The target is a DUF6504 domain-containing protein from an Actinomycetota bacterium, possibly just one domain of it. Its site is a set of strands and adjoining loops, and the binder is a nanobody.

Target: MRSQSNLTVITNNAGVPTEFKLGTKNFQVIKILEFWRARTNWWRTGITTERKIWRVAAKSAQQEIVIEICYDSELAQWQLIRKLAQ

Starting nanobody: QVQLQESGGGLVQAGGSLRLSCAASGRTFSISVTGWFRQAPGKEREFVAAITSRSGRTNYADSVKGRFTISRDNAKNTVYLQMNSLKPEDTAVYYCAAFTPDPLFDQKEYWGQGTQVTVSS

Predicted starting complex, target first:
């Protein structure tokens, strides 16, 4: 995916993703496979920012997928990073 | 994409002030950091100042600290550089740059066309 679309994500009270919409399909997160924080060093500026990344297994009515999704606090947005082979 | 338009450059006497503006359009919600850079003839482009989009953290080149202030007006998608106590060595083309995260690449950079600042003695 060329990654310029915002992703709609629903989280629990702890900020953990539980649902998301990808295209027209709704997905329920069934397992958090991995979580980490990624630092971005904007080297021209000397500023470092942080993104939270979840790799999740999720299902819709038609399919199960594994994806990586990202919350960027400077953008206040969720973004799809990639779909993984399942 | 992001488009940037600088304004506010001009001719000013040493000791004077100017305020530069950088108006962003397009996918402005994707911008994490906005910065100002400058390039004098025959020199490499150098960093001046930068600000984060929501948290408002800043960084300045040592040569401008105390004289220049970067700020952001989120309602207008505009970043400002207030330049006070200007010196002839501040003479340069000033460029605005926007930096966006790109999940497929480390990061993307978008640059304006530049605005000339000339400080006369």
């Amino acid at each position: 995916m060329r990654s310029q679309s915002n992703l709609t994500v629903i989280t629990n009270n702890a900020g953990v993703p539980t649902e998301f919409k990808l295209g027209t399909k709704n997905f329920q997160v069934i397992k958090i496979l991995e979580f980490w924080r990624a630092r971005t060093n904007w080297w021209r500026t000397g500023i470092t920012t942080e993104r939270k990344i979840w790799r999740v297994a999720a299902k819709s009515a038609q399919q199960e997928i594994v994806i990586e999704i990202c919350y960027d606090s400077e953008l206040a947005q969720w973004q799809l990073i990639r779909k993984l082979a399942q | 994409q992001v488009q940037l338009q600088e304004s506010g450059g001009g001719l000013v006497q040493a000791g004077g002030s100017l305020r530069l503006s950088c108006a962003a359009s397009g996918r402005t919600f994707s911008i994490s950091v906005t910065g100002w850079f400058r390039q004098a003839p025959g020199k490499e482009r150098e960093f001046v100042a930068a600000i984060t989009s929501r948290s408002g953290r800043t960084n300045y080149a040592d040569s401008v600290k105390g004289r220049f202030t970067i700020s952001r007006d989120n309602a207008k998608n505009t970043v400002y550089l207030q330049m006070n106590s200007l010196k002839p060595e501040d003479t340069a083309v000033y460029y605005c740059a926007a930096f966006t995260p790109d999940p497929l690449f480390d990061q993307k950079e978008y640059w304006g066309q530049g605005t000339q600042v000339t400080v006369s003695s």

Numbering runs sequentially along each chain, not by an antibody scheme. All structures and binding effects here were computed, not measured.

At the start, CDR1 and CDR3 surrounded the target's W42, CDR2 hydrogen-bonded to its E74, and CDR3 and the framework met its R44 and T45. Each design was made from and compared with the best design so far, and swaps carried forward only when predicted binding strengthened.

The first design combined S32->R in CDR1 with Q107->R in CDR3, and predicted binding was weaker. Both original residues lay against the target's W42, and Q107 also hydrogen-bonded to its N41 backbone. Long, charged arginines may have fitted poorly there, but the complex could not be modelled reliably.

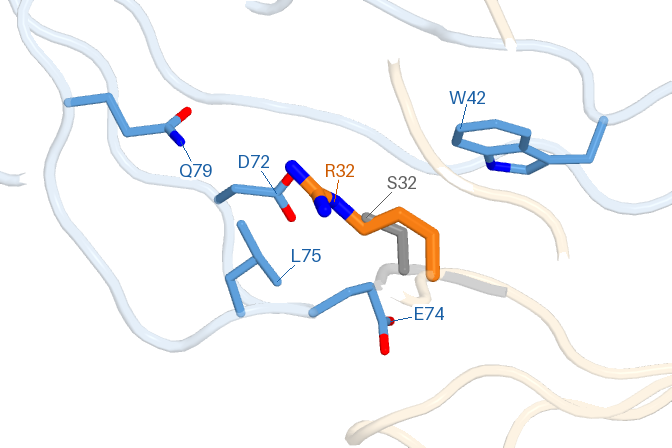
S32->R near target W42, D72, E74, L75 and Q79, with old side chains gray, new ones orange and target residues blue. Each close-up shows one of several predicted models, with close polar atoms joined by dashes; a bond that most other predictions lack is treated as absent in the text.

With L104->G and E109->D in CDR3, predicted binding was essentially unchanged. Position 104 made no lasting contact either way. The shorter aspartate lost E109's snug fit against the target's R44 but kept the salt bridge, suggesting that charge mattered more than length.

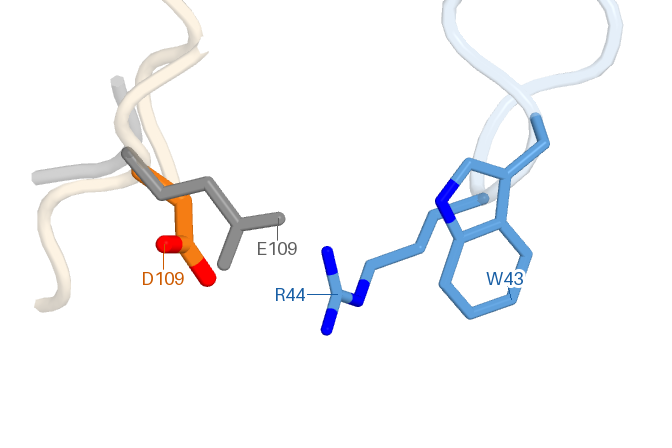
E109->D beside target W43 and R44.

F29->L in CDR1 and T100->F in CDR3 made predicted binding much weaker. F29 had bonded to the target's Q77 through its backbone, and T100 only grazed W42. No dependable pose emerged, so the contacts leave the loss unexplained.

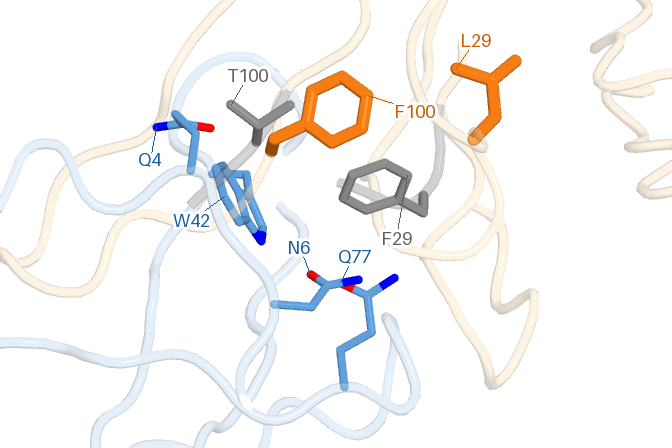
F29->L and T100->F overlaid on the earlier pose, with target Q4, N6, W42 and Q77.

Next came F29->Y and S32->H in CDR1 with P101->L in CDR3, and predicted binding was much stronger. H32 kept the contact with the target's W42, reached L75 and hydrogen-bonded to D72, as suits a ring that is both flat and polar. L101 still met the target's W42 and R51 but traded L75 for T40, while the binder's P103 gained target Q79. Y29 lost the backbone bond to Q77 and only brushed the target. Positions 32 and 101 looked the likeliest contributors, though neither was tested alone. All three swaps carried forward.

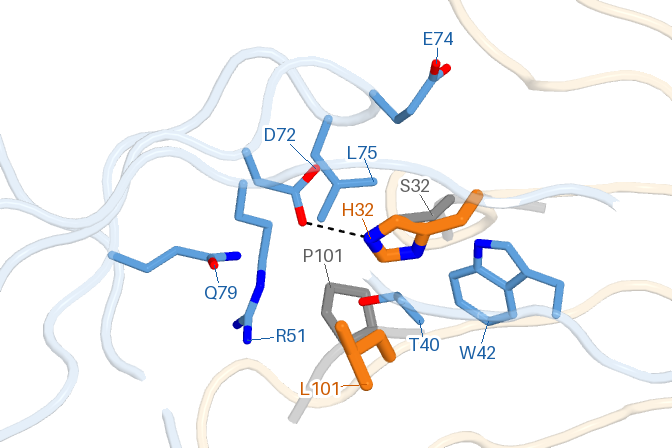
P101->L and S32->H among target T40, W42, R51, D72, E74, L75 and Q79.

Predicted binding was much weaker with Y29->M and V33->M in CDR1 plus A50->T in CDR2. V33 had nestled against the target's W42, T45 and I47, and A50 against T45. Larger side chains may have crowded this patch, though there was no reliable pose to check.

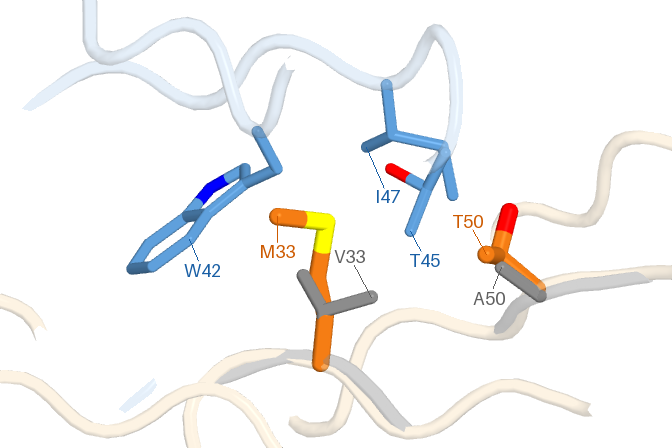
V33->M and A50->T overlaid on the earlier pose, with target W42, T45 and I47.

The CDR3 pair D102->T and K108->F gave stronger predicted binding. Neither original residue had held a steady contact, nor did F108. T102, however, bonded through its backbone to the target's R51, and the binder's F105 gained target A38 and I81, so the loop may have settled differently. Both swaps were kept.

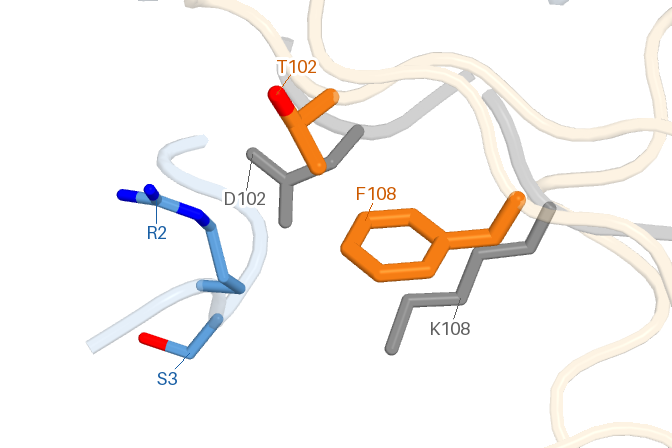
D102->T and K108->F, with target R2 and S3.

Introducing N59->Y in CDR2 with D106->Y and E109->Y in CDR3 left predicted binding much weaker. N59 had hydrogen-bonded to the target's T45 backbone and touched I47, while D106 had no regular partner. Tyrosine could not replace E109's salt bridge to target R44, a plausible cost, although the pose was too uncertain to assign blame.

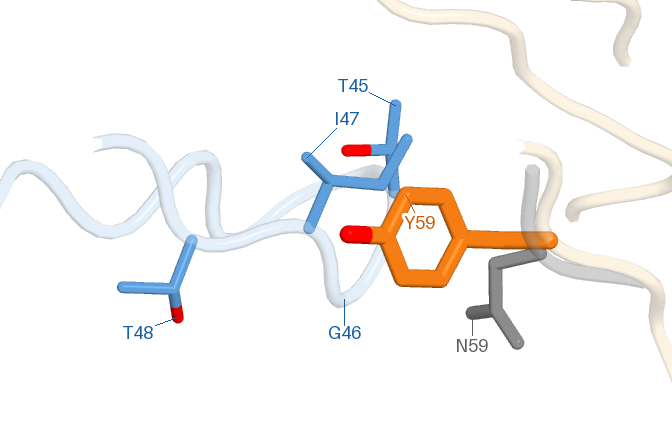
N59->Y overlaid on the earlier pose, with target T45, G46, I47 and T48.

For L101->F with T102->L, both in CDR3, predicted binding was much weaker. F101 retained the target's W42 and R51 but lost T40, and L102 exchanged the backbone bond to R51 for contact with target Q4. The binder's F105 and W111 also lost target A38 and R44, respectively, so the extra bulk may have shifted the loop.

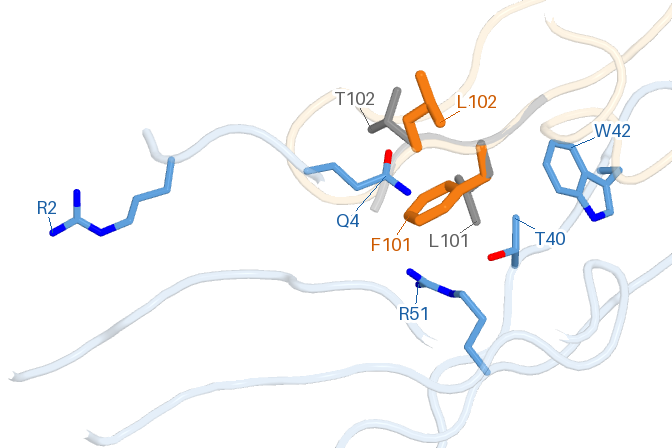
L101->F and T102->L with target R2, Q4, T40, W42 and R51.

V33->T in CDR1 and S55->G in CDR2 weakened predicted binding greatly. Threonine put a hydroxyl where valine had met the target's W42, T45 and I47, and glycine removed a hydroxyl that had bonded to target E74. Either could have hurt, but no trustworthy complex was obtained.

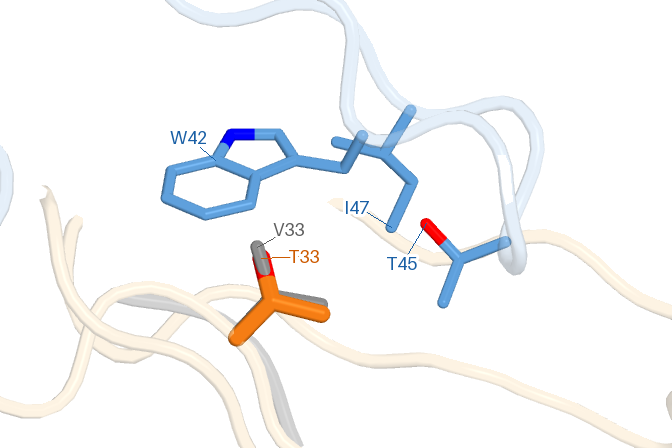
V33->T overlaid on the earlier pose, with target W42, T45 and I47.

Predicted binding stayed about level with T52->S and R54->G in CDR2 plus D106->R in CDR3. S52 hydrogen-bonded to the target's E74 where T52 had rested against I47 and E74. G54 lost arginine's side-chain contacts but still held E74 through its backbone, which may explain the tolerance. Position 106 remained unengaged.

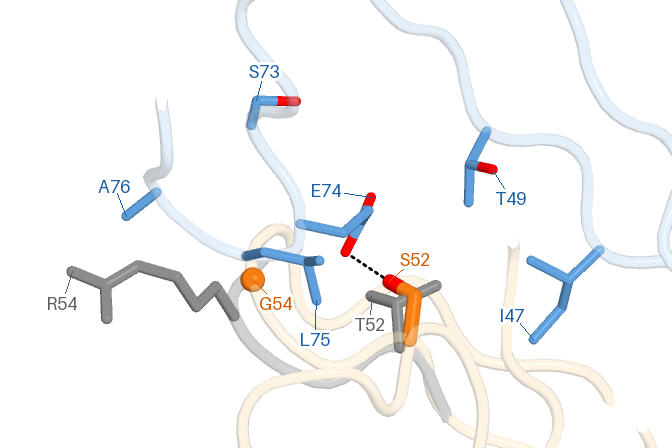
R54->G and T52->S near target I47, T49, S73, E74, L75 and A76.

A design with T102->D and F105->G in CDR3 had weaker predicted binding. D102 formed a salt bridge with the target's R2 but gave up the backbone bond to R51. F105 had covered the target's A38, R51, I53 and I81, whereas glycine only skimmed R51. The new charge pair apparently did not compensate.

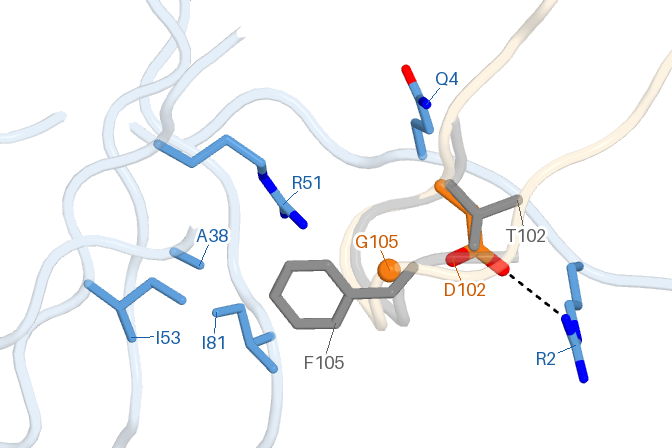
F105->G and T102->D with target R2, Q4, A38, R51, I53 and I81.

When L104->V accompanied F105->G in CDR3, predicted binding was stronger, and both swaps carried forward. V104 touched the target's I81 as leucine had by this stage. The binder's H32 moved against target D72 and its Q107 against T40, although T102 lost its bond to R51. So the phenylalanine was dispensable here despite its broad contacts, and the previous design's loss may have owed more to D102.

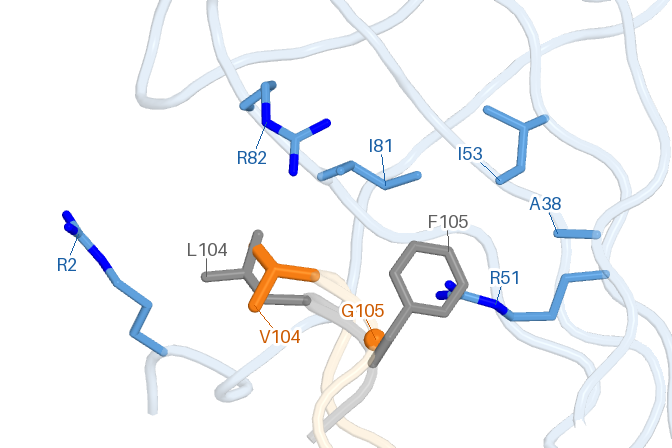
F105->G and L104->V with target R2, A38, R51, I53, I81 and R82.

H32->Y in CDR1 together with F99->D in CDR3 produced much weaker predicted binding. H32 had bridged the target's W42, D72 and L75, and F99 had lain across W42, R44 and T45. Aspartate could not supply that aromatic surface, and tyrosine may have been too large, but the model gave no clear placement.

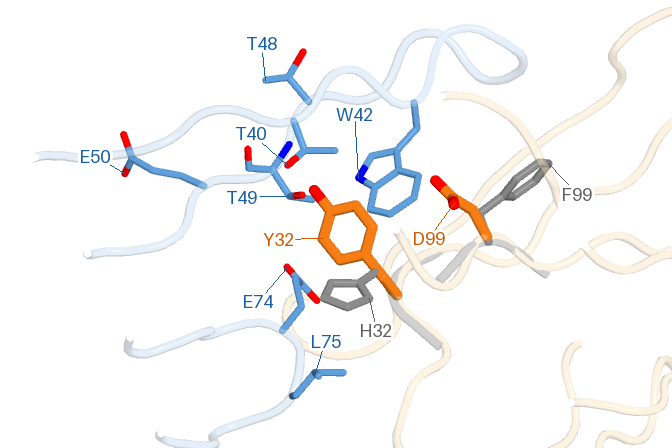
H32->Y and F99->D overlaid on the earlier pose, with target T40, W42, T48, T49, E50, E74 and L75.

Predicted binding also came out much weaker for R54->F in CDR2 with L101->P in CDR3. R54 had bonded to the target's S73 and E74, and L101 had touched T40, W42 and R51. The pose was unreliable. Since glycine had been tolerated at 54, the proline or the added ring seemed a likelier cause than losing arginine.

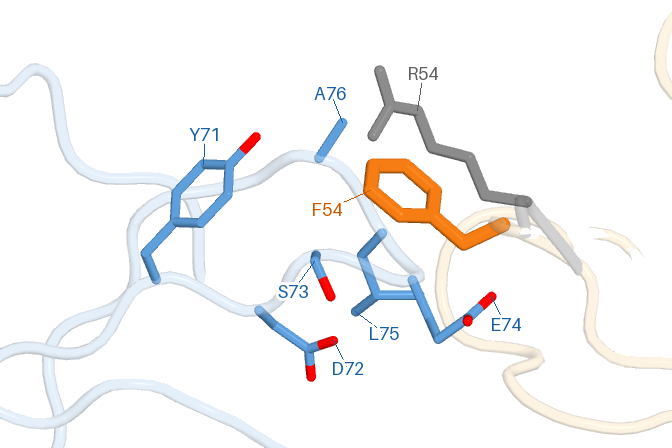
R54->F overlaid on the earlier pose, with target Y71, D72, S73, E74, L75 and A76.

H32->I in CDR1, with V104->G and D106->K in CDR3, made little difference to predicted binding. I32 lost the target's D72 but kept W42 and L75 and added T49 and E74, so nonpolar contact may have replaced the hydrogen bond. G104 only grazed target R51 and I81, and K106 found no steady partner.

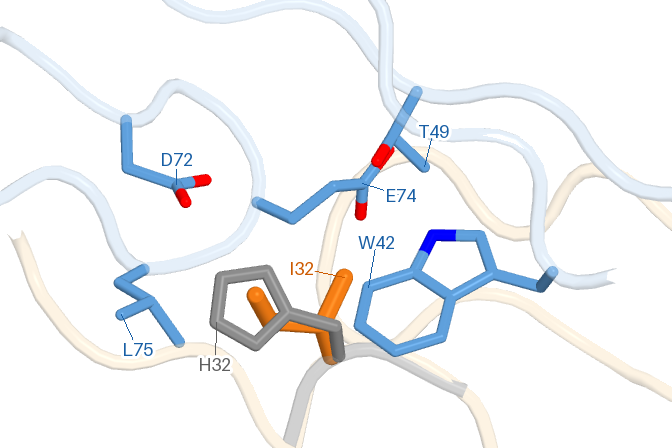
H32->I among target W42, T49, D72, E74 and L75.

The combination of I31->M in CDR1 with L101->N and P103->W in CDR3 was predicted to bind much more weakly. Position 31 just brushed the target's L75 either way. Polar N101 kept W42 but lost target T40 and R51. W103 retained proline's backbone bond to R51 and traded target Q79 for S3, Q4 and I81, while the binder's V104 lost I81. The tryptophan's new contacts apparently could not offset these losses.

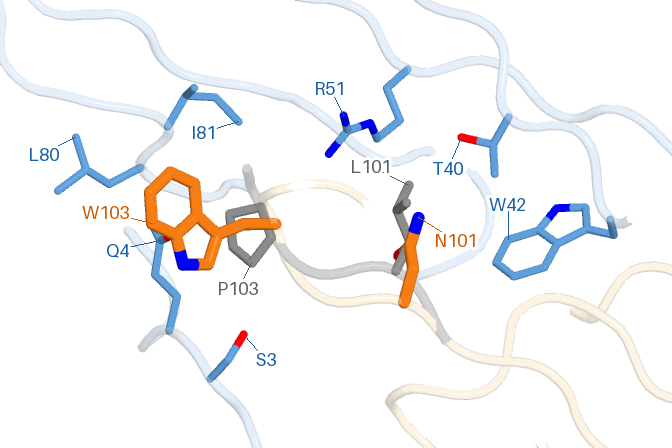
P103->W and L101->N with target S3, Q4, T40, W42, R51, L80 and I81.

Swapping S55->N in CDR2 and T100->H in CDR3 weakened predicted binding. N55 still hydrogen-bonded to the target's E74 but lacked serine's backbone bond, and H100, like threonine, hardly met W42. The binder's H32 and Q107 loosened against target D72 and T40, hinting at a small shift in fit.

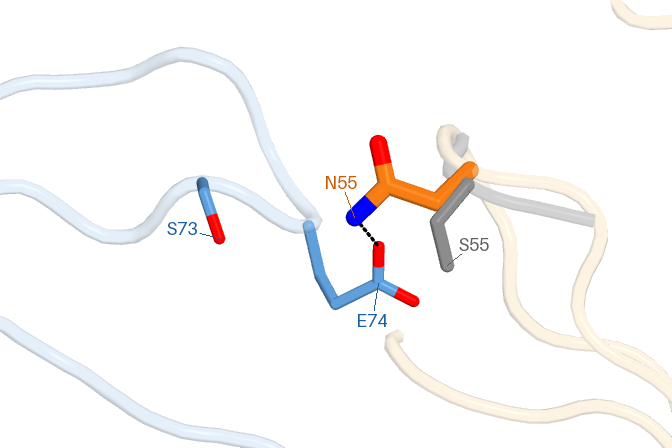
S55->N beside target S73 and E74.

With T100->N, L101->P and G105->F in CDR3, predicted binding was much weaker. N100 remained at the fringe of the target's W42, P101 lost T40, and F105 only brushed A38, R51 and I53. The binder's P103 lost target R51 and Q79, and its V104 lost I81. Proline may have bent the loop away, though its effect was not isolated.

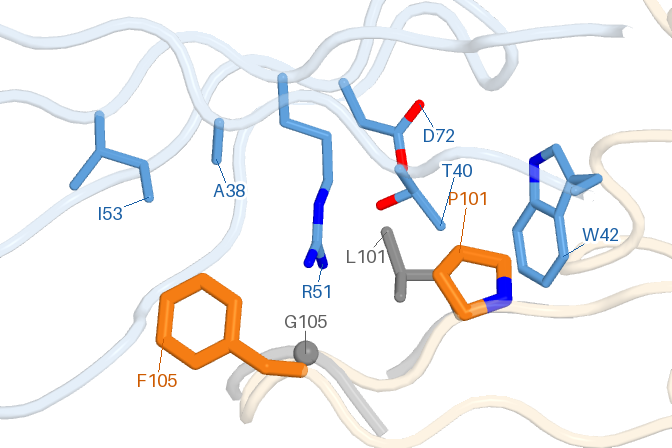
L101->P and G105->F with target A38, T40, W42, R51, I53 and D72.

The best design overall carried F29->Y, S32->H, P101->L, D102->T, L104->V, F105->G and K108->F. Its predicted binding was much stronger than the start's, and its interface was confidently modelled, with Y29 hydrogen-bonding to the target's Q4.

Final nanobody: QVQLQESGGGLVQAGGSLRLSCAASGRTYSIHVTGWFRQAPGKEREFVAAITSRSGRTNYADSVKGRFTISRDNAKNTVYLQMNSLKPEDTAVYYCAAFTLTPVGDQFEYWGQGTQVTVSS

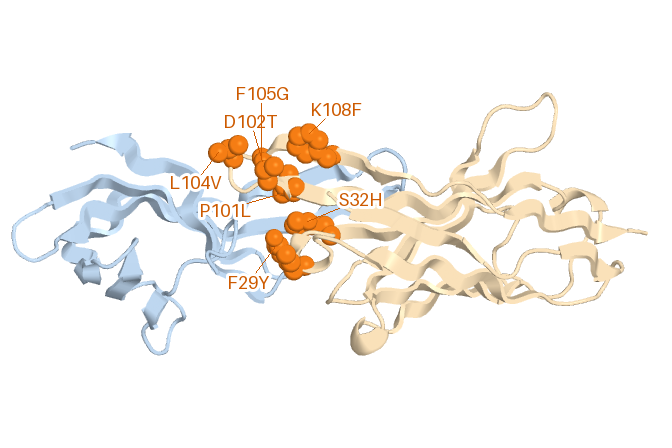
The final complex, with the target pale blue, the binder pale orange and side chains that differ from the start as orange spheres.

The predictions favored a close, largely nonpolar fit around the target's W42, supplied by binder V33, F99, L101 and histidine or isoleucine at 32. Every design that replaced L101 had much weaker predicted binding, although always alongside other swaps. They also favored an acid at binder position 109 facing target R44, and keeping CDR2's hydrogen bonds, from S55 and the nearby backbone to target E74 and from N59 to target T45. In CDR3, the preferred pattern was threonine at 102, P103 against target R51 and Q79, and small residues at 104 and 105, while 106 tolerated either charge.

With the caveat that swaps came in groups, the predictions argued against arginine or tyrosine at binder position 32, extra bulk at 33, 50 or 100, and polar replacements at 33, 99 or 101. Extra contacts from a large CDR3 side chain did not by themselves mean stronger predicted binding.